Mutating an antibody Fv against the enamine deaminase RidA

The starting design was an antibody Fv that sat across loops, a strand and helices of bacterial RidA. All structures and binding outcomes here were computed, not measured.

Target: MAATIERYCANGVYDPPGYSQAIRVNGAQTVLFLAGQVAYTQDGGTSHRGDFKGQAREVFRAIKALVEAQGGTLANVVKINTYLTDIRYRADLLPVREEFFGKKLPASTLVQVAALAQPDWLIEVEAIAVI

Starting design: VH: EVQLVQSGAEVKKPGASVKVSCKASGYTFTSAGYHWVRQAPGQGLEWIGGIFLSLGRPYYRRKFQGRVTMTADTSTSTVYMELSSLRSEDTAVYYCAREDLSKSPYPYGMDYWGQGTLVTVSS VL: DVQVTQSPSSLSASVGDRVTITCRSSQSLQDSDVYTDLSWYLHKPGKAPQLLIYDISNRASGVPDRFSGSGSGTDFTLTISSLQPEDFATYYCLQEYIVGATFGQGTKVEIK

Predicted complex (target, then binder):
């Protein structure tokens, strides 16, 4: 049996564009907890140094690959948490998120943090998917 | 009980504008995207554009850029399409259609359609 | 804008016939970094269009299993395995990409 994944909002809660306020999952068989993804090189350095959109694309490609390895798609991602080193990157992030998630958007948290685990990482995204 | 009810037929002169409404009921209005599609006499279906509340902006086919405006009023659960600088070739039946975006990964597609609105442009 | 070409433009068939309609897109659906969808619609005069197939091969709710879709890349097919009287209509494919959509020109299926 496949899980049912349904986006919803509540009366009296503002429903903004760009993400889902809530997602209900019923009958989940597999839950994927994805570690925060960053723009790694093969040897653990930073790819796309100084290039926010390049790093963002690498992060979402990694999330996509992890979900696909378990037979899902990005439409199975129900929650993301995004950590930026500068909140002003939000304007560049939104079109990249649209490229990957299309019209069916996960629930989302987006915040600025003082630093990520390596100083040249500009973005980190963790995710939960359900298959 | 999903319904899309469109405003009535219109007769316009060349150069005027028309605004067609499409009132949604039977579901959460903001959980969907809304498409506008037309069919001129003897022609096939033509996608005009859409407004996707999840993305917060309208998108138009290039042919209609500059002449079409699509808006939504969440308080009345109504979407609108306004087409300006009308020409005789804009004579068509205009449909609104919804795409349910509330469920993942599927379904996709325009699953419910309005009844159509005939717009006639004649001198 | 994406170009979508449908063939044939019309065909005549009898009840019980197998009917095949093809759709060719100028842009591949196989781009892993871009979400797109290929769907099929039925349209009868005086009625609103009806969704038949979404995401290449998935039947919409209530659509009989004589309708099937297949294809990949740029080439897609709608098949009606045994044509019924209610299937005489015009059929359209639609390529939907993230911020746009393009209909094919349509295929009119007429009774012989």
């Amino acid at each position: 049996m496949a899980a049912t994944i349904e986006r919803y909002c509540a009366n009296g809660v503002y429903d903004p564009p760009g993400y889902s306020q809530a997602i209900r999952v019923n009958g989940a068989q597999t839950v994927l907890f994805l570690a925060g993804q960053v723009a790694y090189t093969q040897d653990g350095g930073t790819s796309h140094r100084g290039d926010f959109k390049g790093q963002a694309r690498e992060v979402f490609r990694a999330i996509k690959a992890l979900v696909e390895a378990q037979g899902g798609t990005l439409a199975n991602v129900v929650k993301i948490n995004t950590y930026l080193t500068d909140i002003r990157y939000r304007a560049d992030l939104l079109p990249v998120r649209e490229e990957f998630f299309g019209k069916k958007l996960p629930a989302s948290t987006l915040v600025q943090v003082a630093a990520l685990a390596q100083p040249d990482w500009l973005i980190e995204v963790e995710a939960i998917a359900v298959i | 009980e999903v319904q899309l009810v469109q405003s009535g037929a219109e007769v316009k002169k060349p150069g005027a504008s028309v605004k067609v409404s499409c009132k949604a009921s039977g579901y959460t209005f903001t959980s969907a995207g809304y498409h506008w599609v037309r069919q001129a006499p003897g022609q096939g279906l033509e996608w005009i554009g859409g407004i996707f509340l999840s993305l917060g902006r309208p998108y138009y086919r290039r042919k209609f850029q500059g002449r079409v405006t699509m808006t939504a009023d969440t308080s009345t659960s109504t979407v609108y399409m306004e087409l300006s600088s009308l020409r005789s070739e804009d004579t068509a039946v205009y449909y609104c259609a919804r795409e349910d975006l509330s469920k993942s990964p599927y379904p996709y597609g325009m699953d419910y359609w309005g009844q159509g609105t005939l717009v006639t442009v004649s001198s | 804008d994406v170009q979508v070409t449908q063939s044939p433009s019309s065909l005549s068939a009898s009840v019980g016939d197998r009917v095949t309609i093809t759709c060719r897109s100028s842009q591949s659906l196989q781009d892993s970094d871009v979400y797109t969808d290929l769907s099929w619609y039925l349209h009868k005069p005086g009625k609103a269009p009806q969704l038949l197939i979404y995401d290449i091969s998935n039947r919409a709710s209530g659509v009989p299993d004589r309708f099937s879709g297949s294809g990949s890349g740029t080439d897609f097919t709608l098949t009606i395995s045994s044509l019924q009287p209610e299937d005489f209509a015009t059929y359209y494919c639609l390529q939907e990409y993230i911020v746009g959509a393009t209909f094919g020109q349509g295929t009119k299926v007429e009774i012989k």

Numbering is sequential along each chain. H: and L: mark heavy and light chain residues, and unprefixed residues belong to the target. H:E99 and L:E96 formed salt bridges with K103, while H:R57 paired with E98 and L:D33 with R61. The CDR-H3 backbone hydrogen-bonded to the strand at I5 and R7.

Step 1 combined H:P105->E and L:Y97->D. The proline grazed A75, N76 and K104, and the tyrosine had no consistent target contact. The variant scored below the start, which remained the running best. It could not be placed reliably, so contacts offered no explanation.

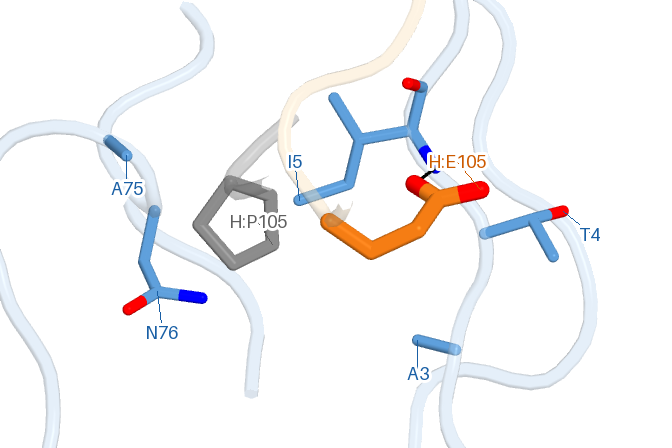
H:P105->E near A3, T4, I5, A75 and N76, with the old side chain gray, the new one orange and target residues blue. Throughout, dashed lines are the polar contacts of just the one model drawn; the text follows the consensus of the predictions, so the two can differ.

Step 2 made H:L53->H in CDR-H2, where leucine only brushed P17. This was a predicted gain and became the running best. Histidine lay against D15 and hydrogen-bonded to its backbone, while H:L55 picked up contact with K103. A ring able to donate a hydrogen bond probably suited this target loop better than a purely nonpolar side chain.

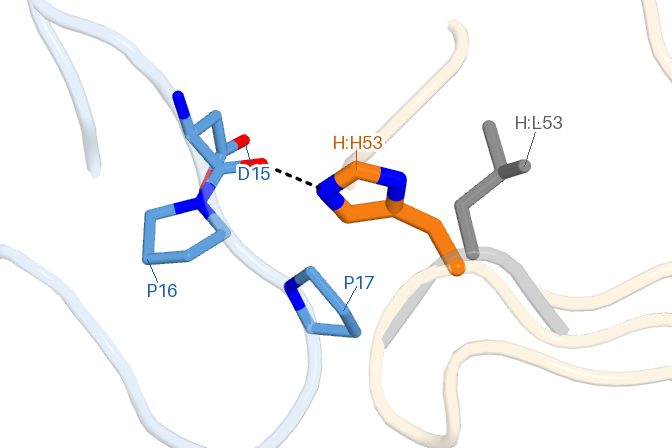
H:L53->H beside D15, P16 and P17.

Step 3 paired H:H53->Y with H:R57->N, replacing the histidine at D15 and the arginine bridged to E98. The result was a large predicted loss, and neither mutation was kept. No dependable pose emerged. Giving up polar anchors on separate patches was a plausible cause, though their shares could not be separated.

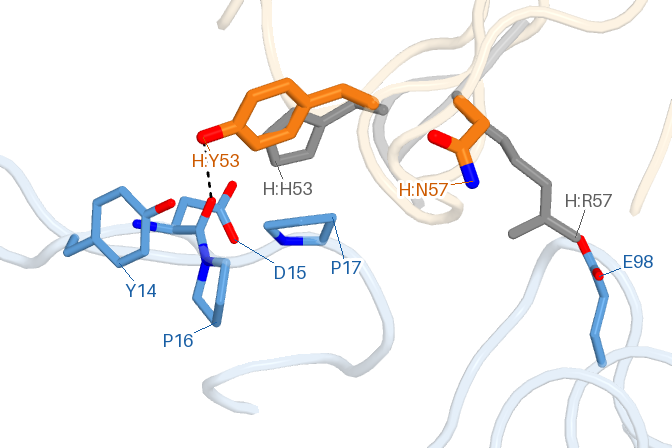
H:H53->Y and H:R57->N with Y14, D15, P16, P17 and E98.

Step 4 introduced L:V34->E in CDR-L1, where valine rested against E99. The variant was a poorer predicted binder, so valine stayed. Its placement was uncertain, but a carboxylate beside the target's glutamate may have been repelled.

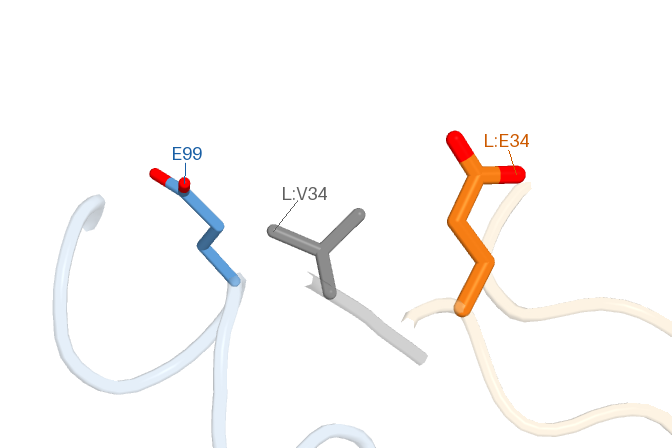
L:V34->E next to E99.

Step 5 brought H:Y108->D and L:G100->L. The CDR-H3 tyrosine leaned on K104, while the CDR-L3 glycine had no regular partner. The pair scored above the running best, and both were carried forward. Aspartate formed a salt bridge with K104, whereas leucine found no lasting contact. Charge pairing was the likelier reason, although neither mutation was tested alone.

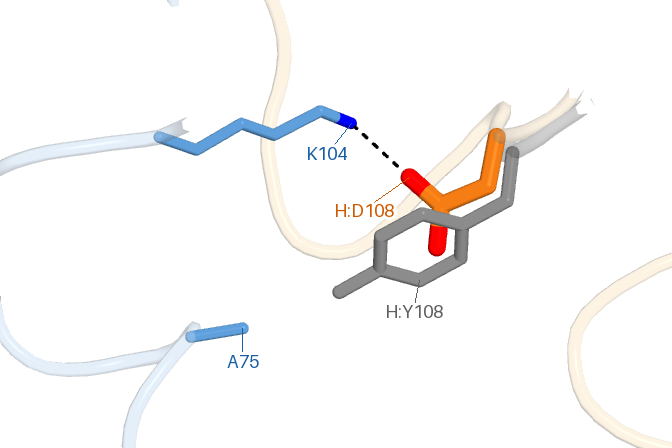
H:Y108->D with A75 and K104.

Step 6 tried H:T28->N with H:K103->L. The threonine did not engage the target. The lysine lay along E6, formed a salt bridge with it, and hydrogen-bonded through its backbone to K104. Predicted binding was about unchanged, and the running best stood. Asparagine also went unpartnered, while leucine kept everything except the salt bridge, suggesting that this charge pair contributed little.

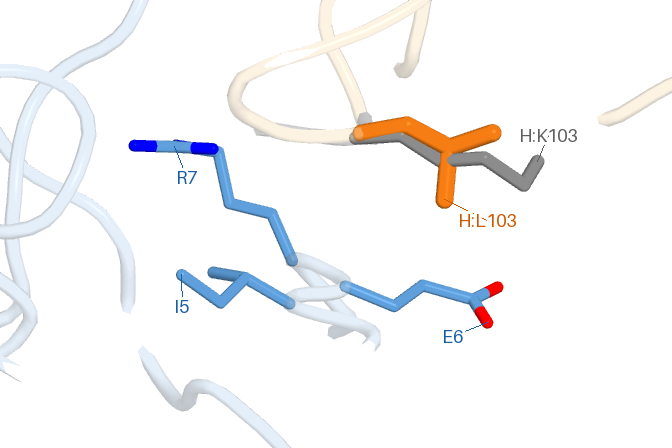
H:K103->L beside I5, E6 and R7.

Step 7 made H:D108->Q and L:E96->W, replacing acids paired with K104 and K103, respectively. The combination was expected to reduce affinity sharply and was dropped. The model gave no trustworthy pose. Lost charge pairing, or tryptophan's bulk in CDR-L3, could have been responsible.

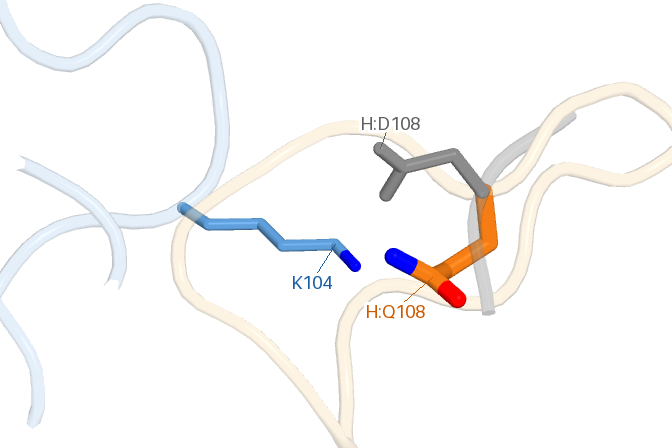
H:D108->Q near K104, with the variant laid onto the earlier design's pose.

Step 8 joined H:S31->R, at a CDR-H1 serine without a stable contact, to H:K103->L, at the lysine touching E6 and K104. The variant scored about level with the running best and was not adopted. Arginine formed a salt bridge with D15, but the bridge to E6 disappeared and L:I98 lost touch with E98. A new charge pair evidently did not guarantee a predicted gain.

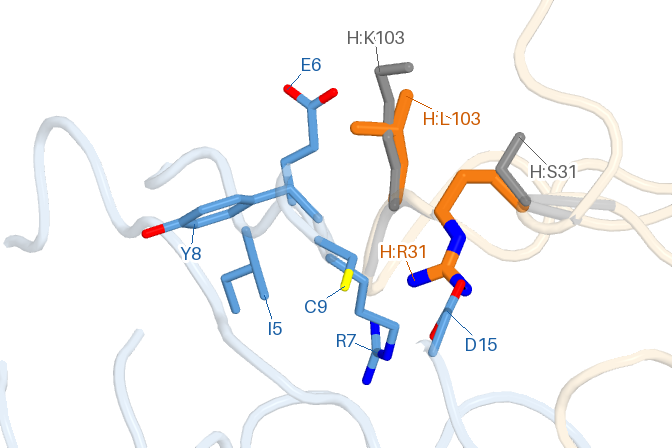
H:K103->L and H:S31->R with I5, E6, R7, Y8, C9 and D15.

Step 9 tested H:T30->H and L:V34->H. The threonine hydrogen-bonded to D15, and the valine sat against E99. There was no clear predicted change, so both original residues stayed. H:H30 only skimmed D15, while L:H34 maintained contact with E99. The H:P107 bond to K104 and the L:I98 contact with E98 also lapsed. Tolerance of histidine suggested that glutamate's problem in step 4 was charge more than size.

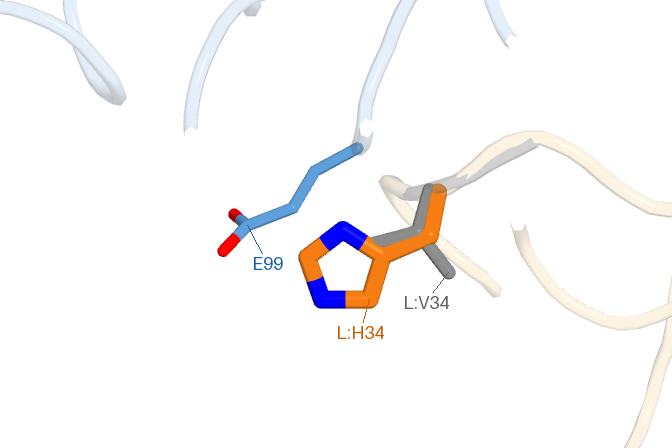
L:V34->H next to E99.

Step 10 isolated H:K103->L, at the lysine contacting E6 and K104. It was a comparable predicted binder and was not retained. Leucine again lay against E6 and preserved the backbone bond to K104, which supported more directly the idea that the salt bridge was dispensable.

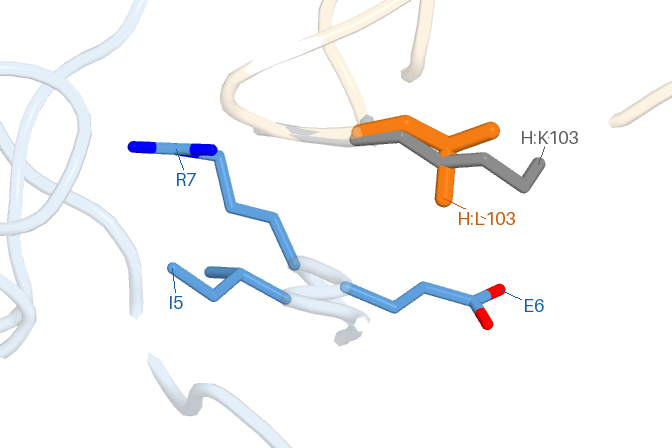
H:K103->L with I5, E6 and R7.

Step 11 combined H:K103->R and H:P107->A. Both old residues bonded to K104 through their backbones, and the lysine also engaged E6. The variant roughly tied with the running best, which stayed in place. Arginine held the backbone bond but left E6, and alanine scarcely reached K104. This stretch of CDR-H3 seemed forgiving, perhaps because H:D108 could still hold K104.

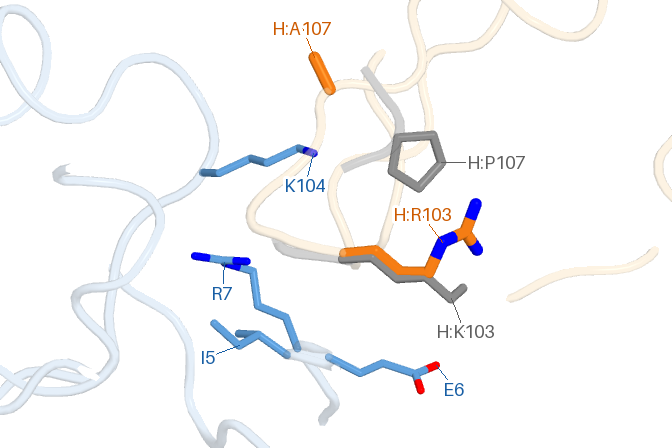
H:K103->R and H:P107->A near I5, E6, R7 and K104.

Step 12 made H:H53->F and H:S54->I. The histidine engaged D15, while the serine hydrogen-bonded to the backbones of G18 and K103. Expected affinity hardly moved, and the pair was set aside. Phenylalanine lost D15 and merely brushed P17. Isoleucine kept the G18 bond and nestled against Y19, K103 and L105. Added nonpolar contact may have offset the lost hydrogen bonds.

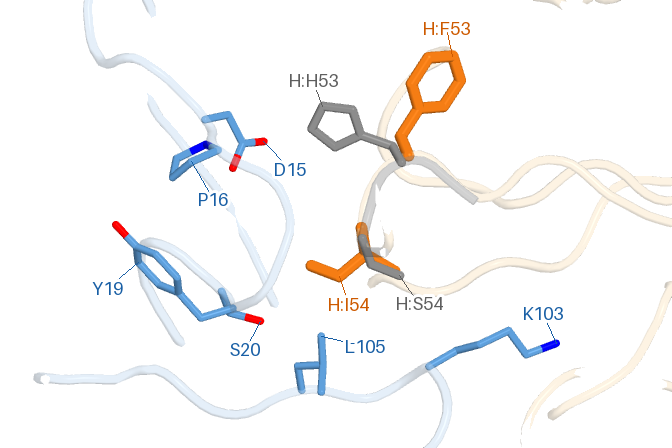
H:S54->I and H:H53->F among D15, P16, Y19, S20, K103 and L105.

Step 13 paired H:S31->R with L:L38->F in CDR-L1. Neither old residue touched the target consistently. The variant was superior by the score and became the running best. Arginine formed a salt bridge with D15 and lay against R7, phenylalanine made no stable target contact, and L:I98 lost E98. The arginine's contacts may have helped, but it had brought no predicted gain in step 8, so an indirect contribution from L:F38 was also possible.

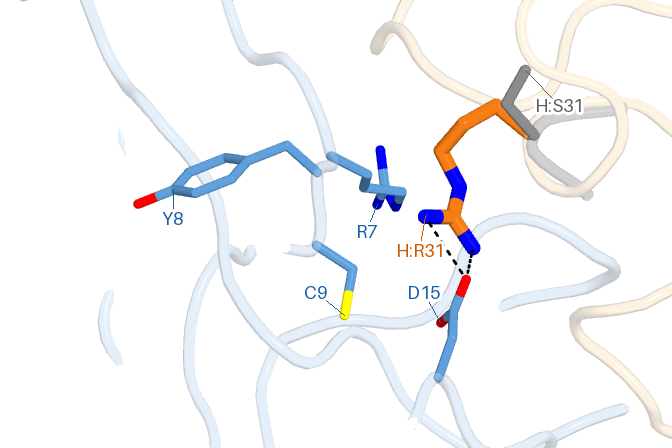
H:S31->R with R7, Y8, C9 and D15.

Step 14 introduced H:S54->D and L:I98->L. The serine bonded to G18 and K103, and the isoleucine rested on E99. A predicted loss followed, and both mutations were discarded. Aspartate retained the G18 bond and touched L105 but lost the bond to K103. Leucine still met E99, and H:H53 gained contact with P16, including a hydrogen bond. Placing a charge beside nonpolar L105 may have been costly, though the light chain mutation could have contributed.

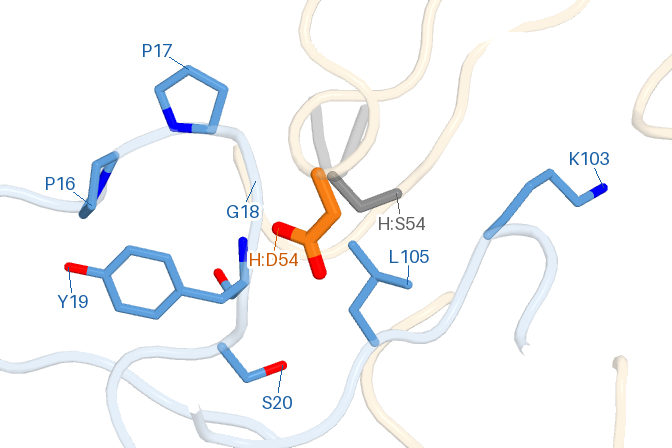
H:S54->D among P16, P17, G18, Y19, S20, K103 and L105.

Step 15 tried H:F52->W and H:S54->P. The phenylalanine lay against K103, and the serine bonded to G18 and K103. The variant scored about the same, leaving the running best unchanged. Tryptophan kept the K103 contact, while proline had no regular partner. H:H53 added hydrogen bonds to D15 and P16, but H:T30 lost D15, H:R31 lost R7 and H:L55 lost E98. These shifts may have roughly cancelled.

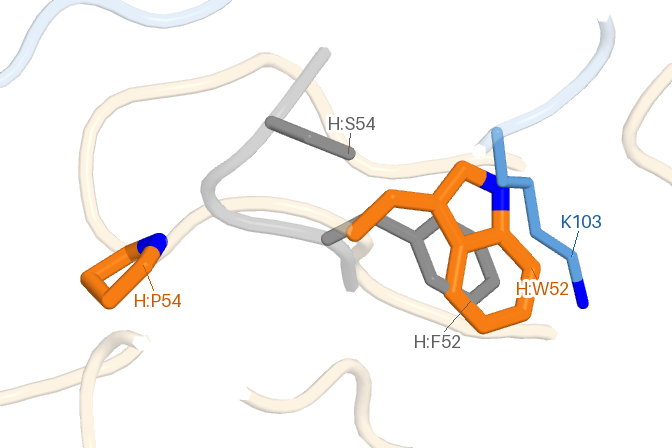
H:S54->P and H:F52->W near K103, with the old binder laid onto the new pose.

The overall best design came from step 13 and carried H:S31->R, H:L53->H, H:Y108->D, L:L38->F and L:G100->L. It was a far better predicted binder than the start, with an interface modelled at moderate confidence.

Final design: VH: EVQLVQSGAEVKKPGASVKVSCKASGYTFTRAGYHWVRQAPGQGLEWIGGIFHSLGRPYYRRKFQGRVTMTADTSTSTVYMELSSLRSEDTAVYYCAREDLSKSPYPDGMDYWGQGTLVTVSS VL: DVQVTQSPSSLSASVGDRVTITCRSSQSLQDSDVYTDFSWYLHKPGKAPQLLIYDISNRASGVPDRFSGSGSGTDFTLTISSLQPEDFATYYCLQEYIVLATFGQGTKVEIK

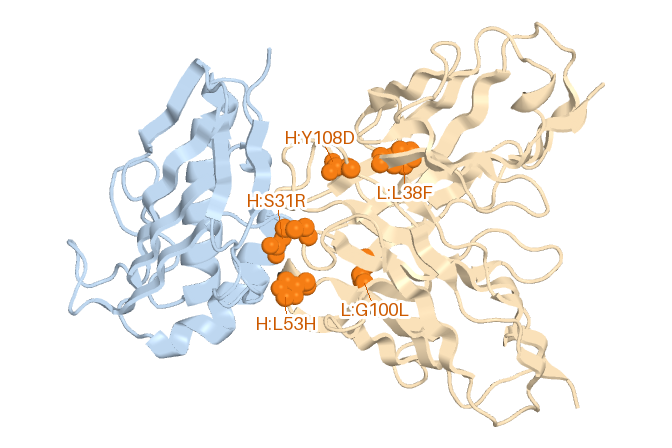
The whole final complex, with the target pale blue, the binder pale orange and side chains that differ from the start as orange spheres.

The predictions favored matching charges patch by patch: acids at H:E99 and L:E96 for K103, at H:D108 for K104 and at L:D33 for R61, with H:R57 opposite E98. Around D15 they favored hydrogen-bond donors, most clearly H:H53, along with H:R31 when accompanied by L:F38. An aromatic ring at H:F52 and the CDR-H3 backbone along I5 and R7 completed the modelled interface, while H:K103 tolerated leucine or arginine. The predictions argued against an acid at L:V34 and, on evidence from paired mutations only, against acids at H:S54, H:P105 and L:Y97 or removing the charged partners of E98, K103 and K104.